# A nanobody against a gamma-glutamylcyclotransferase AIG2-like protein

The target is a gamma-glutamylcyclotransferase AIG2-like domain-containing protein from Bacteroidota, possibly one domain of it.

Target sequence: MESKYLFVYGSLLSGFKNPAYEYIARYFEFVGPATAPGTLYDLGDYPAATPDDATHQIVGELYKIRNEHQLSFAIAQLDDYEGVNPEQGETPNYKRALSNISYDHNDVSAWVYWFNHNISDKPIVASGDVLEYLKAKTENNQY

Starting nanobody, numbered sequentially rather than by an antibody scheme: EVQLVESGGGVVQPGGSLRLSCVASRITVDKYVMAWYRQTPGNQRDWLATIYTSGSTRYADSVKGRFTVSRDNAKNTVYLQMNSLRPEDTALYYCRDVNNRYWGQGTLVTVSS

Predicted starting complex, target first:
């Protein structure tokens, strides 16, 4: 089943100052802050998340397509940006999948870009919040 | 359990101002994404404003330029400063801890013409 909703938690967040956010804002309307069932890991140079049962929550932003006729186009552009369709012979770093997103008193099913490699051996970022992770990393590395 | 207690609601004339407070317990407001919502009878809760752990803020178009979200970490409190109030701002206003998915009980704002 398809979904009109997109959940972002990483480089596409509004506060991350990524040029790709302007693309999201063009095609998607911001619904509000939300959480997804998943675990955020510290890979050293950057954080990444994988889906999880119910142990951890990822904090992010929920979006809804502005015009449903543009959904396939908008998602295809995001797939390219996230590397879901890599160069021939390459393994994709991210996989797009539907997840139940907690936004209000109800859940909605939304598309999420999950990291597509086994990182279960990496340290967990307990907050599930990429912006908090980056703030903490910057403060620890300042001299 | 986490508790969020909103206050500062009341009756105000159009063009007036109010400041809402959300006092948190058992969490530290600067460690979590905190947000304000409002609800009118028969409708879903509408998101208004968010303050992220970094201190960055975001606003719904309907309130941008009129409302300001802030926090005071020493008082463990999140604020919503509401200026240039309109009759359509009449609603029950809620504070939320987004990470832990908790809601306050709400505080009523009435903007009477």
């Amino acid at each position: 089943m398809e979904s009109k909703y997109l959940f972002v938690y990483g480089s596409l967040l509004s506060g991350f100052k990524n040029p790709a956010y302007e693309y999201i804002a063009r095609y998607f309307e911001f619904v509000g802050p939300a959480t997804a069932p998943g675990t955020l890991y510290d890979l050293g140079d950057y954080p990444a998340a994988t889906p999880d049962d119910a142990t951890h929550q990822i904090v992010g932003e929920l979006y809804k397509i502005r015009n449903e006729h543009q959904l396939s186009f908008a998602i295809a552009q995001l797939d390219d940006y996230e590397g879901v369709n890599p160069e021939q012979g390459e393994t994709p770093n991210y996989k797009r999948a539907l997840s139940n997103i907690s936004y209000d008193h109800n859940d909605v099913s939304a598309w999420v870009y999950w990291f597509n490699h086994n990182i279960s051996d990496k340290p967990i970022v307990a907050s599930g919040d990429v912006l908090e992770y980056l703030k903490a990393k910057t403060e620890n590395n300042q001299y | 359990e986490v508790q969020l207690v909103e206050s500062g609601g009341g009756v105000v004339q159009p063009g007036g101002s109010l400041r809402l407070s959300c006092v948190a317990s058992r969490i530290t407001v600067d460690k979590y994404v905190m947000a304000w919502y409002r609800q009118t009878p028969g409708n879903q809760r509408d998101w208004l404003a968010t303050i992220y752990t970094s201190g960055s803020t975001r606003y719904a178009d309907s309130v941008k330029g009129r409302f300001t979200v802030s926090r005071d970490n020493a008082k463990n409190t999140v604020y919503l400063q509401m200026n240039s109030l309109r009759p359509e701002d009449t609603a029950l206003y809620y504070c939320r801890d987004v990470n832990n998915r908790y809601w306050g009980q709400g505080t009523l704002v009435t903007v009477s013409s």

Every structure and binding effect described here is a computational prediction, not a measurement.

## The CDR loops and the target's helix at Lys135

Does mutating the binder's aspartate 30 to serine and arginine 101 to lysine hurt binding? Yes, the prediction is that it does. In the parent sequence, the best design so far, Asp30 in CDR1 has no steady contact, while Arg101 in CDR3 rests against the target's Gln57. The mutant cannot be placed confidently on the target. Lysine keeps the charge but lacks arginine's broad, flat tip, which may matter, although either mutation could be responsible. We keep the starting sequence.

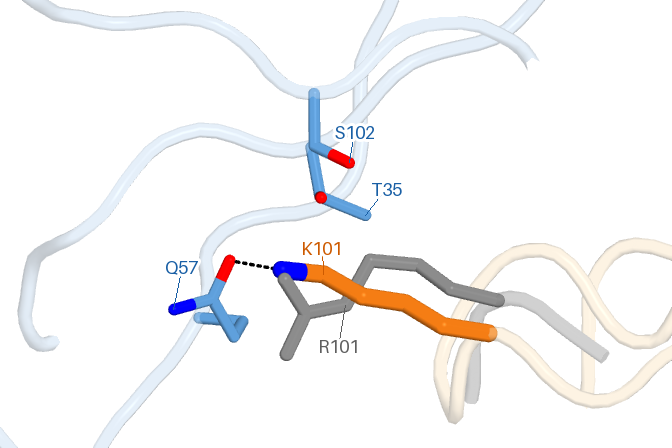
Arginine 101 to lysine near the target's Thr35, Gln57 and Ser102, with the old side chain gray, the new one orange and target residues blue. The close-ups each come from a single predicted structure, whose polar contacts are dashed; the description keeps to bonds found in a majority of the models.

Should we consider threonine 53 to serine with serine 54 to isoleucine, both in CDR2, a downgrade from the parent sequence? No, it is a predicted upgrade. Ser53 gives up threonine's hydrogen bond to the target's Glu132, but still lies against that residue and keeps a backbone hydrogen bond to Lys135. Position 54 had no lasting contact, and as isoleucine it packs against the target's Leu131 and Lys135. A leucine and the hydrocarbon stem of a lysine are natural partners for a nonpolar side chain, though we cannot divide the credit between the mutations. Both go forward into the new parent sequence.

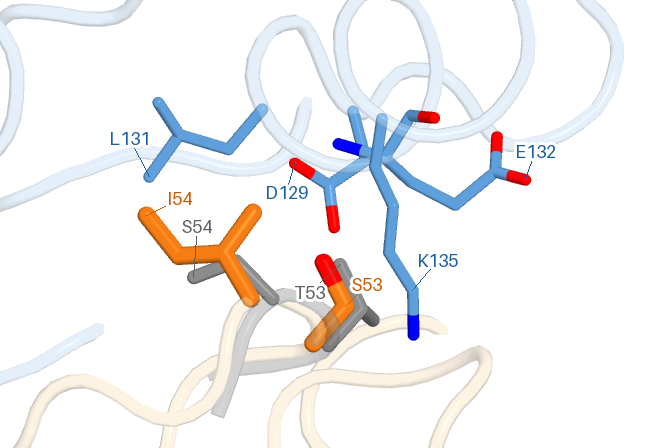
Threonine 53 to serine and serine 54 to isoleucine, with the target's Asp129, Leu131, Glu132 and Lys135.

Say we now take isoleucine 54 to arginine. Gain, loss, or no real change? A large predicted loss. Arginine touches the same target residues, Leu131 and Lys135, so the difference probably lies in chemistry: it brings a positive charge to a nonpolar side chain and to another positive charge. Ile54 stays.

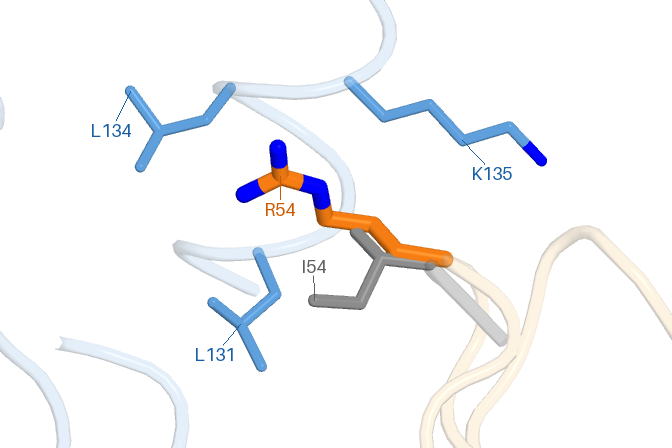
Isoleucine 54 to arginine, with the target's Leu131, Leu134 and Lys135.

Does serine 53 to arginine weaken binding? Yes, severely, according to the prediction. Serine sits against the target's Glu132 with its backbone bonded to Lys135, whereas the arginine design has no reliable pose. A nearby glutamate might seem to invite arginine, but a backbone this close to the helix may leave no room for a long side chain.

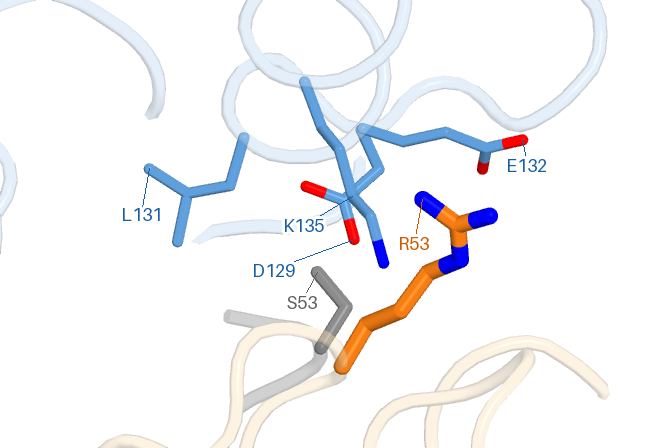
Serine 53 to arginine, with the target's Asp129, Leu131, Glu132 and Lys135.

Is tyrosine 32 to asparagine, in CDR1, a step down from the parent sequence? No, it is computed to be a step up. Neither residue makes steady contact with the target, so the contacts do not explain the gain. Asn32 joins the parent sequence, in whose model Ser53 hydrogen bonds to the target's Asp129 while still touching Glu132.

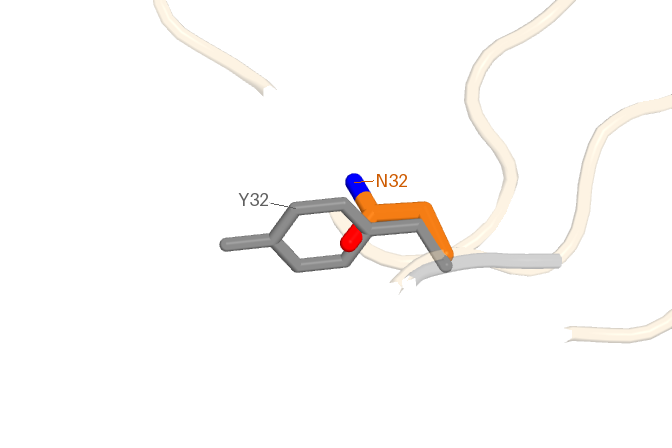
Tyrosine 32 to asparagine, with no target residue close enough to be drawn.

## The target's strands and the surface around Glu61

Suppose we combine serine 53 to lysine with arginine 58 to tryptophan. What happens to binding? It is predicted to fall sharply. In the parent sequence, Arg58 of CDR2 forms a salt bridge with the target's Glu61, hydrogen bonds to Ser14, Tyr21 and Tyr63, and packs against Ser14 and Phe30. The mutant yields no trustworthy complex. Tryptophan cannot supply that charge or span that network, and lysine may crowd the spot where Ser53 meets Asp129. Either could be enough.

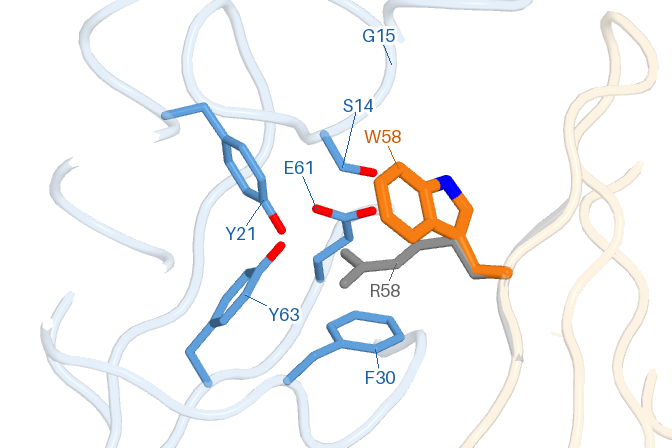
Arginine 58 to tryptophan, laid onto the earlier design's pose, with the target's Ser14, Tyr21, Phe30, Glu61 and Tyr63.

Do valine 33 to aspartate and tyrosine 52 to phenylalanine together harm binding? Yes, the predicted harm is large. The binder's Val33 in CDR1 normally packs against the target's Val59, and Tyr52 in CDR2 both touches Glu61 and hydrogen bonds to it. With the mutations, the pose becomes uncertain. Aspartate puts a charge at a nonpolar contact, and phenylalanine lacks the hydroxyl that bonds to Glu61, but this design cannot separate those costs.

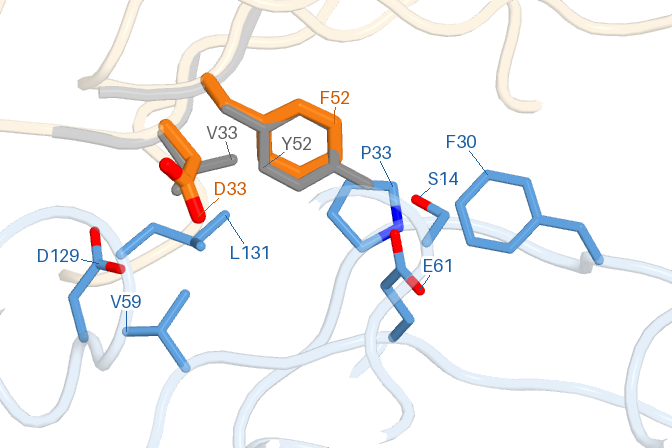
Tyrosine 52 to phenylalanine and valine 33 to aspartate, laid onto the earlier design's pose, with target residues including Val59, Glu61 and Asp129.

Would we call arginine 101 to tyrosine a downgrade? Yes, a major one in the prediction. Where arginine lay against the target's Gln57, tyrosine packs against Asp104 and hydrogen bonds to its backbone, and the binder's Asp30 gains a salt bridge to Lys135. But the binder's Tyr37 loses its hydrogen bond to the backbone of Tyr103, Thr50 leaves Pro33, and Ser53 loses its bond to Asp129. Such scattered changes suggest that the whole nanobody shifts, at a cost the new contacts do not repay.

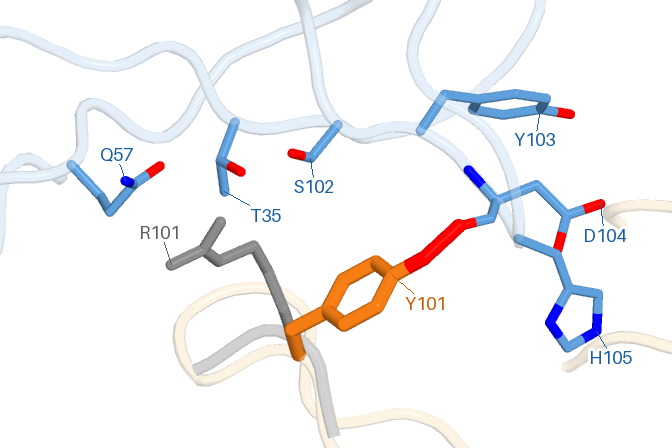
Arginine 101 to tyrosine, with target residues including Gln57, Tyr103 and Asp104.

Say we make valine 33 to asparagine alone. Does binding rise, fall or hold? It is expected to fall a long way. Valine's packing against the target's Val59 gives way to a mere brush with Val59 and Asp129. The binder's Ser53 and Asn99 gain hydrogen bonds to Glu132 and Asp129 respectively, but Ser53 loses its former contacts and Tyr52 stops packing against Glu61. A polar side chain seems a poor partner for Val59, which fits the aspartate design too.

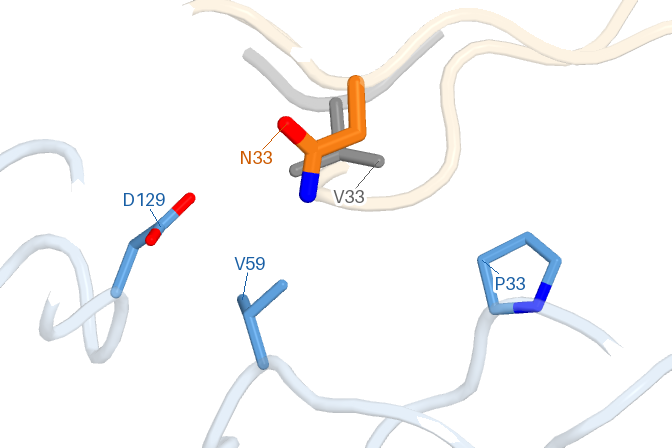
Valine 33 to asparagine, with the target's Pro33, Val59 and Asp129.

Does arginine 58 to asparagine cost us binding? Yes, the computed cost is heavy. Asparagine only grazes the target's Ser14 and Phe30. The salt bridge to Glu61 and the hydrogen bonds to Ser14, Tyr21 and Tyr63 disappear, as does the bond from the binder's Tyr37 to Tyr103. Polarity alone is apparently insufficient without arginine's reach and charge.

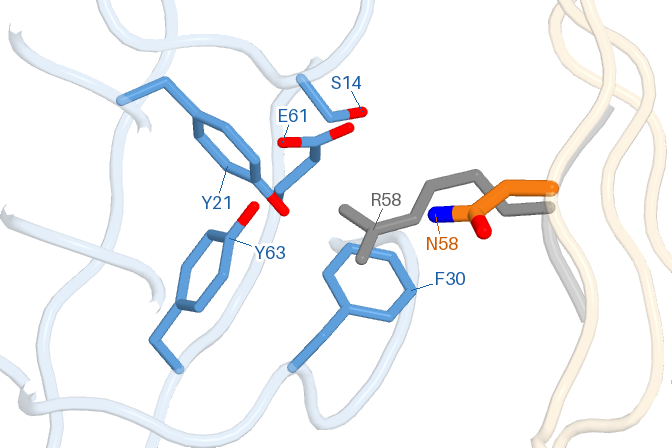
Arginine 58 to asparagine, with the target's Ser14, Tyr21, Phe30, Glu61 and Tyr63.

Is a design with tyrosine 52 to alanine and valine 98 to leucine inferior to the parent sequence? Yes, it is predicted to be far inferior. Tyr52 had engaged the target's Glu61, and Val98 in CDR3 had fitted against Pro33 and Ala34. No dependable binding arrangement emerges for the mutant. Alanine removes both ring and hydroxyl, while leucine may be too long for its place, and we cannot tell which matters more.

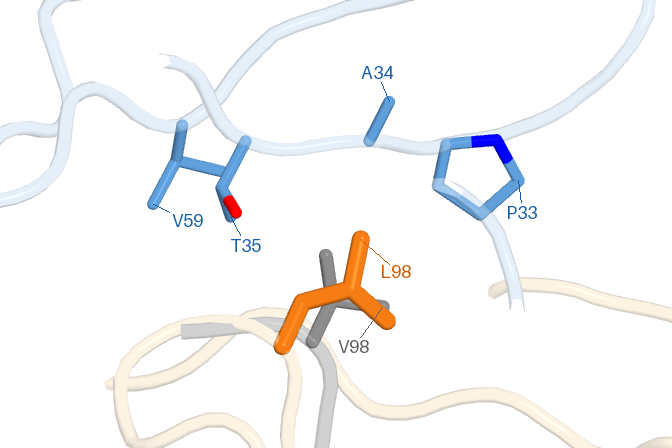
Valine 98 to leucine, with the target's Pro33, Ala34, Thr35 and Val59.

What if we try valine 98 to threonine: gain, loss, or neither? The prediction shows no real change. Threonine packs against the target's Pro33 and Ala34 just as valine does, and the binder's Val33 picks up a contact with Pro33. Threonine has nearly valine's shape, so shape may count for more here than strict hydrophobicity. With no clear gain, we keep Val98.

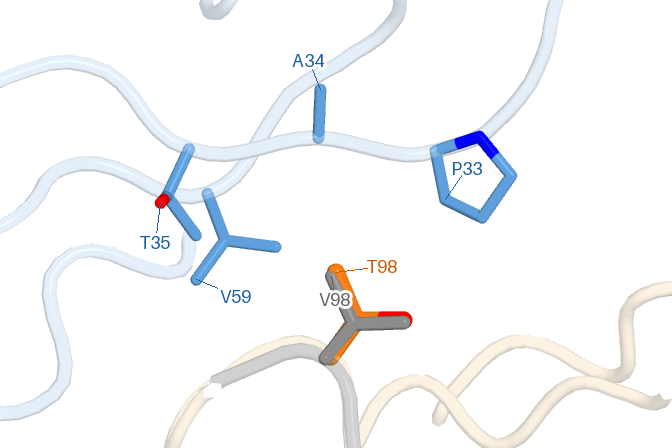
Valine 98 to threonine, with the target's Pro33, Ala34, Thr35 and Val59.

## From the target's Phe30 strand to its Tyr103 loop

Does threonine 50 to isoleucine, paired with arginine 96 to lysine, hurt binding? Yes, predicted binding is weaker. In CDR2, isoleucine extends threonine's contact with the target's Pro33 to Phe30, and the framework's Trp47 gains a hydrogen bond to the backbone of Val31. In CDR3, however, Arg96 had bonded to the backbone of Tyr103, and lysine scarcely reaches Asp104. The binder's Tyr37 also loses its bond to Tyr103, Tyr52 its packing on Glu61, and Val98 its contact with Ala34. The added packing seems to come at the expense of the fit elsewhere.

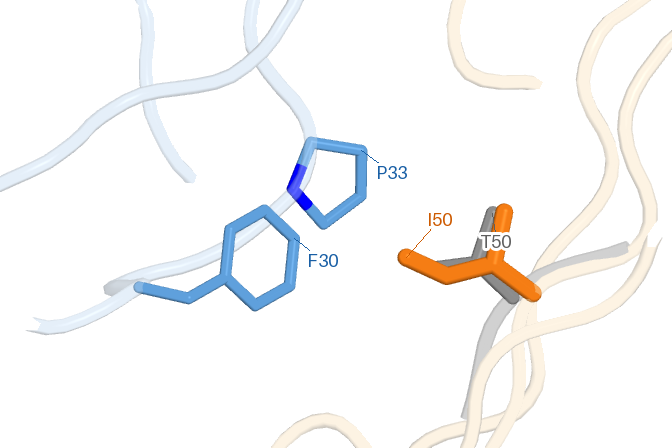
Threonine 50 to isoleucine, with the target's Phe30 and Pro33.

Should arginine 58 to serine count as a downgrade? Yes, the predicted drop is steep. Serine retains only a faint touch on the target's Phe30, with none of arginine's hydrogen bonds or its salt bridge. The binder's Tyr37 again lets go of Tyr103, and Tyr52 no longer packs against Glu61. As with asparagine, a short neutral residue apparently cannot serve this site.

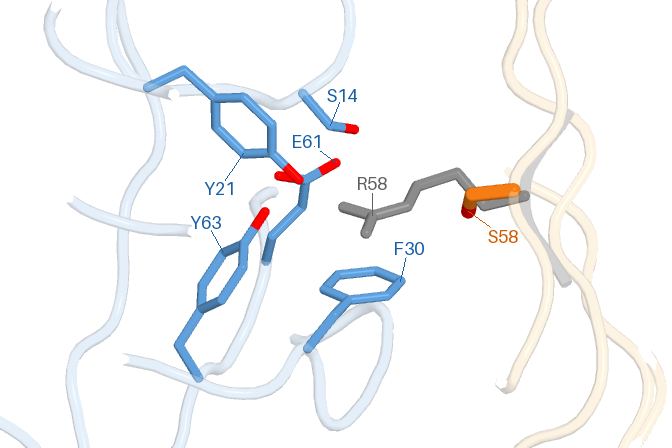
Arginine 58 to serine, with the target's Ser14, Tyr21, Phe30, Glu61 and Tyr63.

Say we introduce arginine 96 to lysine by itself. Better, worse, or level? Predicted binding stays about level. Lysine makes the same hydrogen bond to the backbone of the target's Tyr103, so either long, basic side chain seems adequate. The earlier paired loss therefore points to Ile50, alone or in combination with Lys96. We retain Arg96.

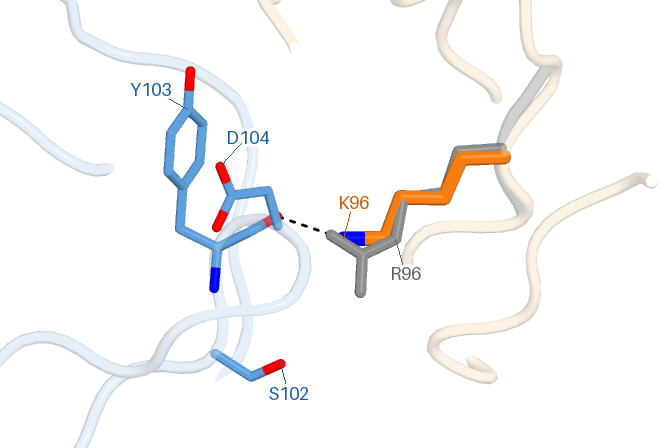
Arginine 96 to lysine, with the target's Ser102, Tyr103 and Asp104.

Do tyrosine 52 to isoleucine and arginine 58 to phenylalanine impair binding? Yes, the prediction is far worse. Both original residues engage the target's Glu61, and Arg58 also bonds to Ser14, Tyr21 and Tyr63. The mutant has no convincing pose, plausibly because neither nonpolar replacement can satisfy these polar groups, though their separate effects are unknown.

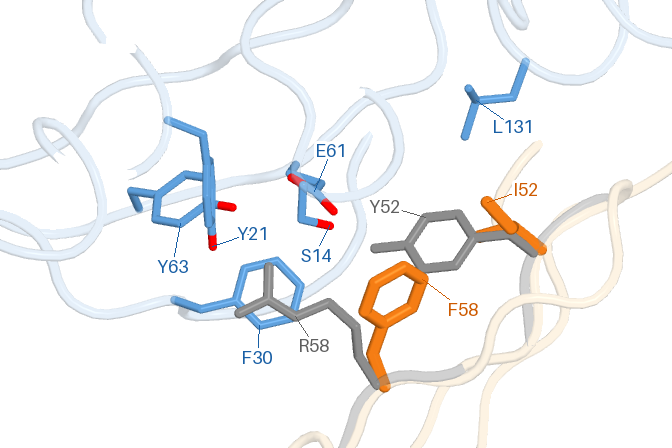
Arginine 58 to phenylalanine and tyrosine 52 to isoleucine, laid onto the earlier design's pose, with target residues including Ser14, Tyr21, Glu61 and Tyr63.

## What this target wants from a binder

The best design carries tyrosine 32 to asparagine, threonine 53 to serine and serine 54 to isoleucine. It is predicted to bind far better than the starting nanobody, with moderate confidence in the modelled interface.

Its sequence: EVQLVESGGGVVQPGGSLRLSCVASRITVDKNVMAWYRQTPGNQRDWLATIYSIGSTRYADSVKGRFTVSRDNAKNTVYLQMNSLRPEDTALYYCRDVNNRYWGQGTLVTVSS

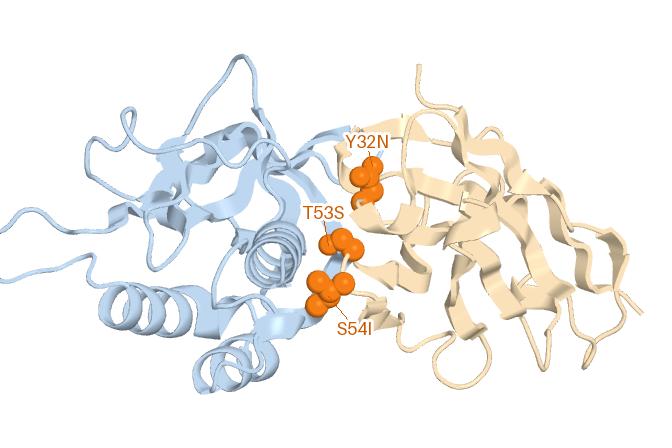
The whole final complex, with the target pale blue, the binder pale orange and the side chains that differ from the start as orange spheres.

The predictions most clearly favor arginine at binder position 58, where it reaches the target's Glu61, Ser14, Tyr21 and Tyr63. Tyr52 also bonds to Glu61 and looks worth keeping, although it is never mutated alone. Against the target's helix, they favor a small residue at 53 and nonpolar isoleucine at 54. They also prefer asparagine to tyrosine at 32, for reasons the contacts do not reveal.

Along the target's strands, the predictions favor nonpolar valine at binder position 33 against Val59, compact valine or threonine at 98 against Pro33 and Ala34, threonine at 50, and arginine at 101 against Gln57. Either arginine or lysine serves at 96. The binder's framework also contributes, though it goes untested: Trp47 lies on Phe30, Gly32 and Pro33, while Tyr37, Arg45 and Trp103 meet the loop from Tyr103 to His105.

The predictions argue against long, positive side chains at 53 or 54, polar ones at 33, short neutral ones at 58, and mutations that add a local contact while loosening established ones across the interface.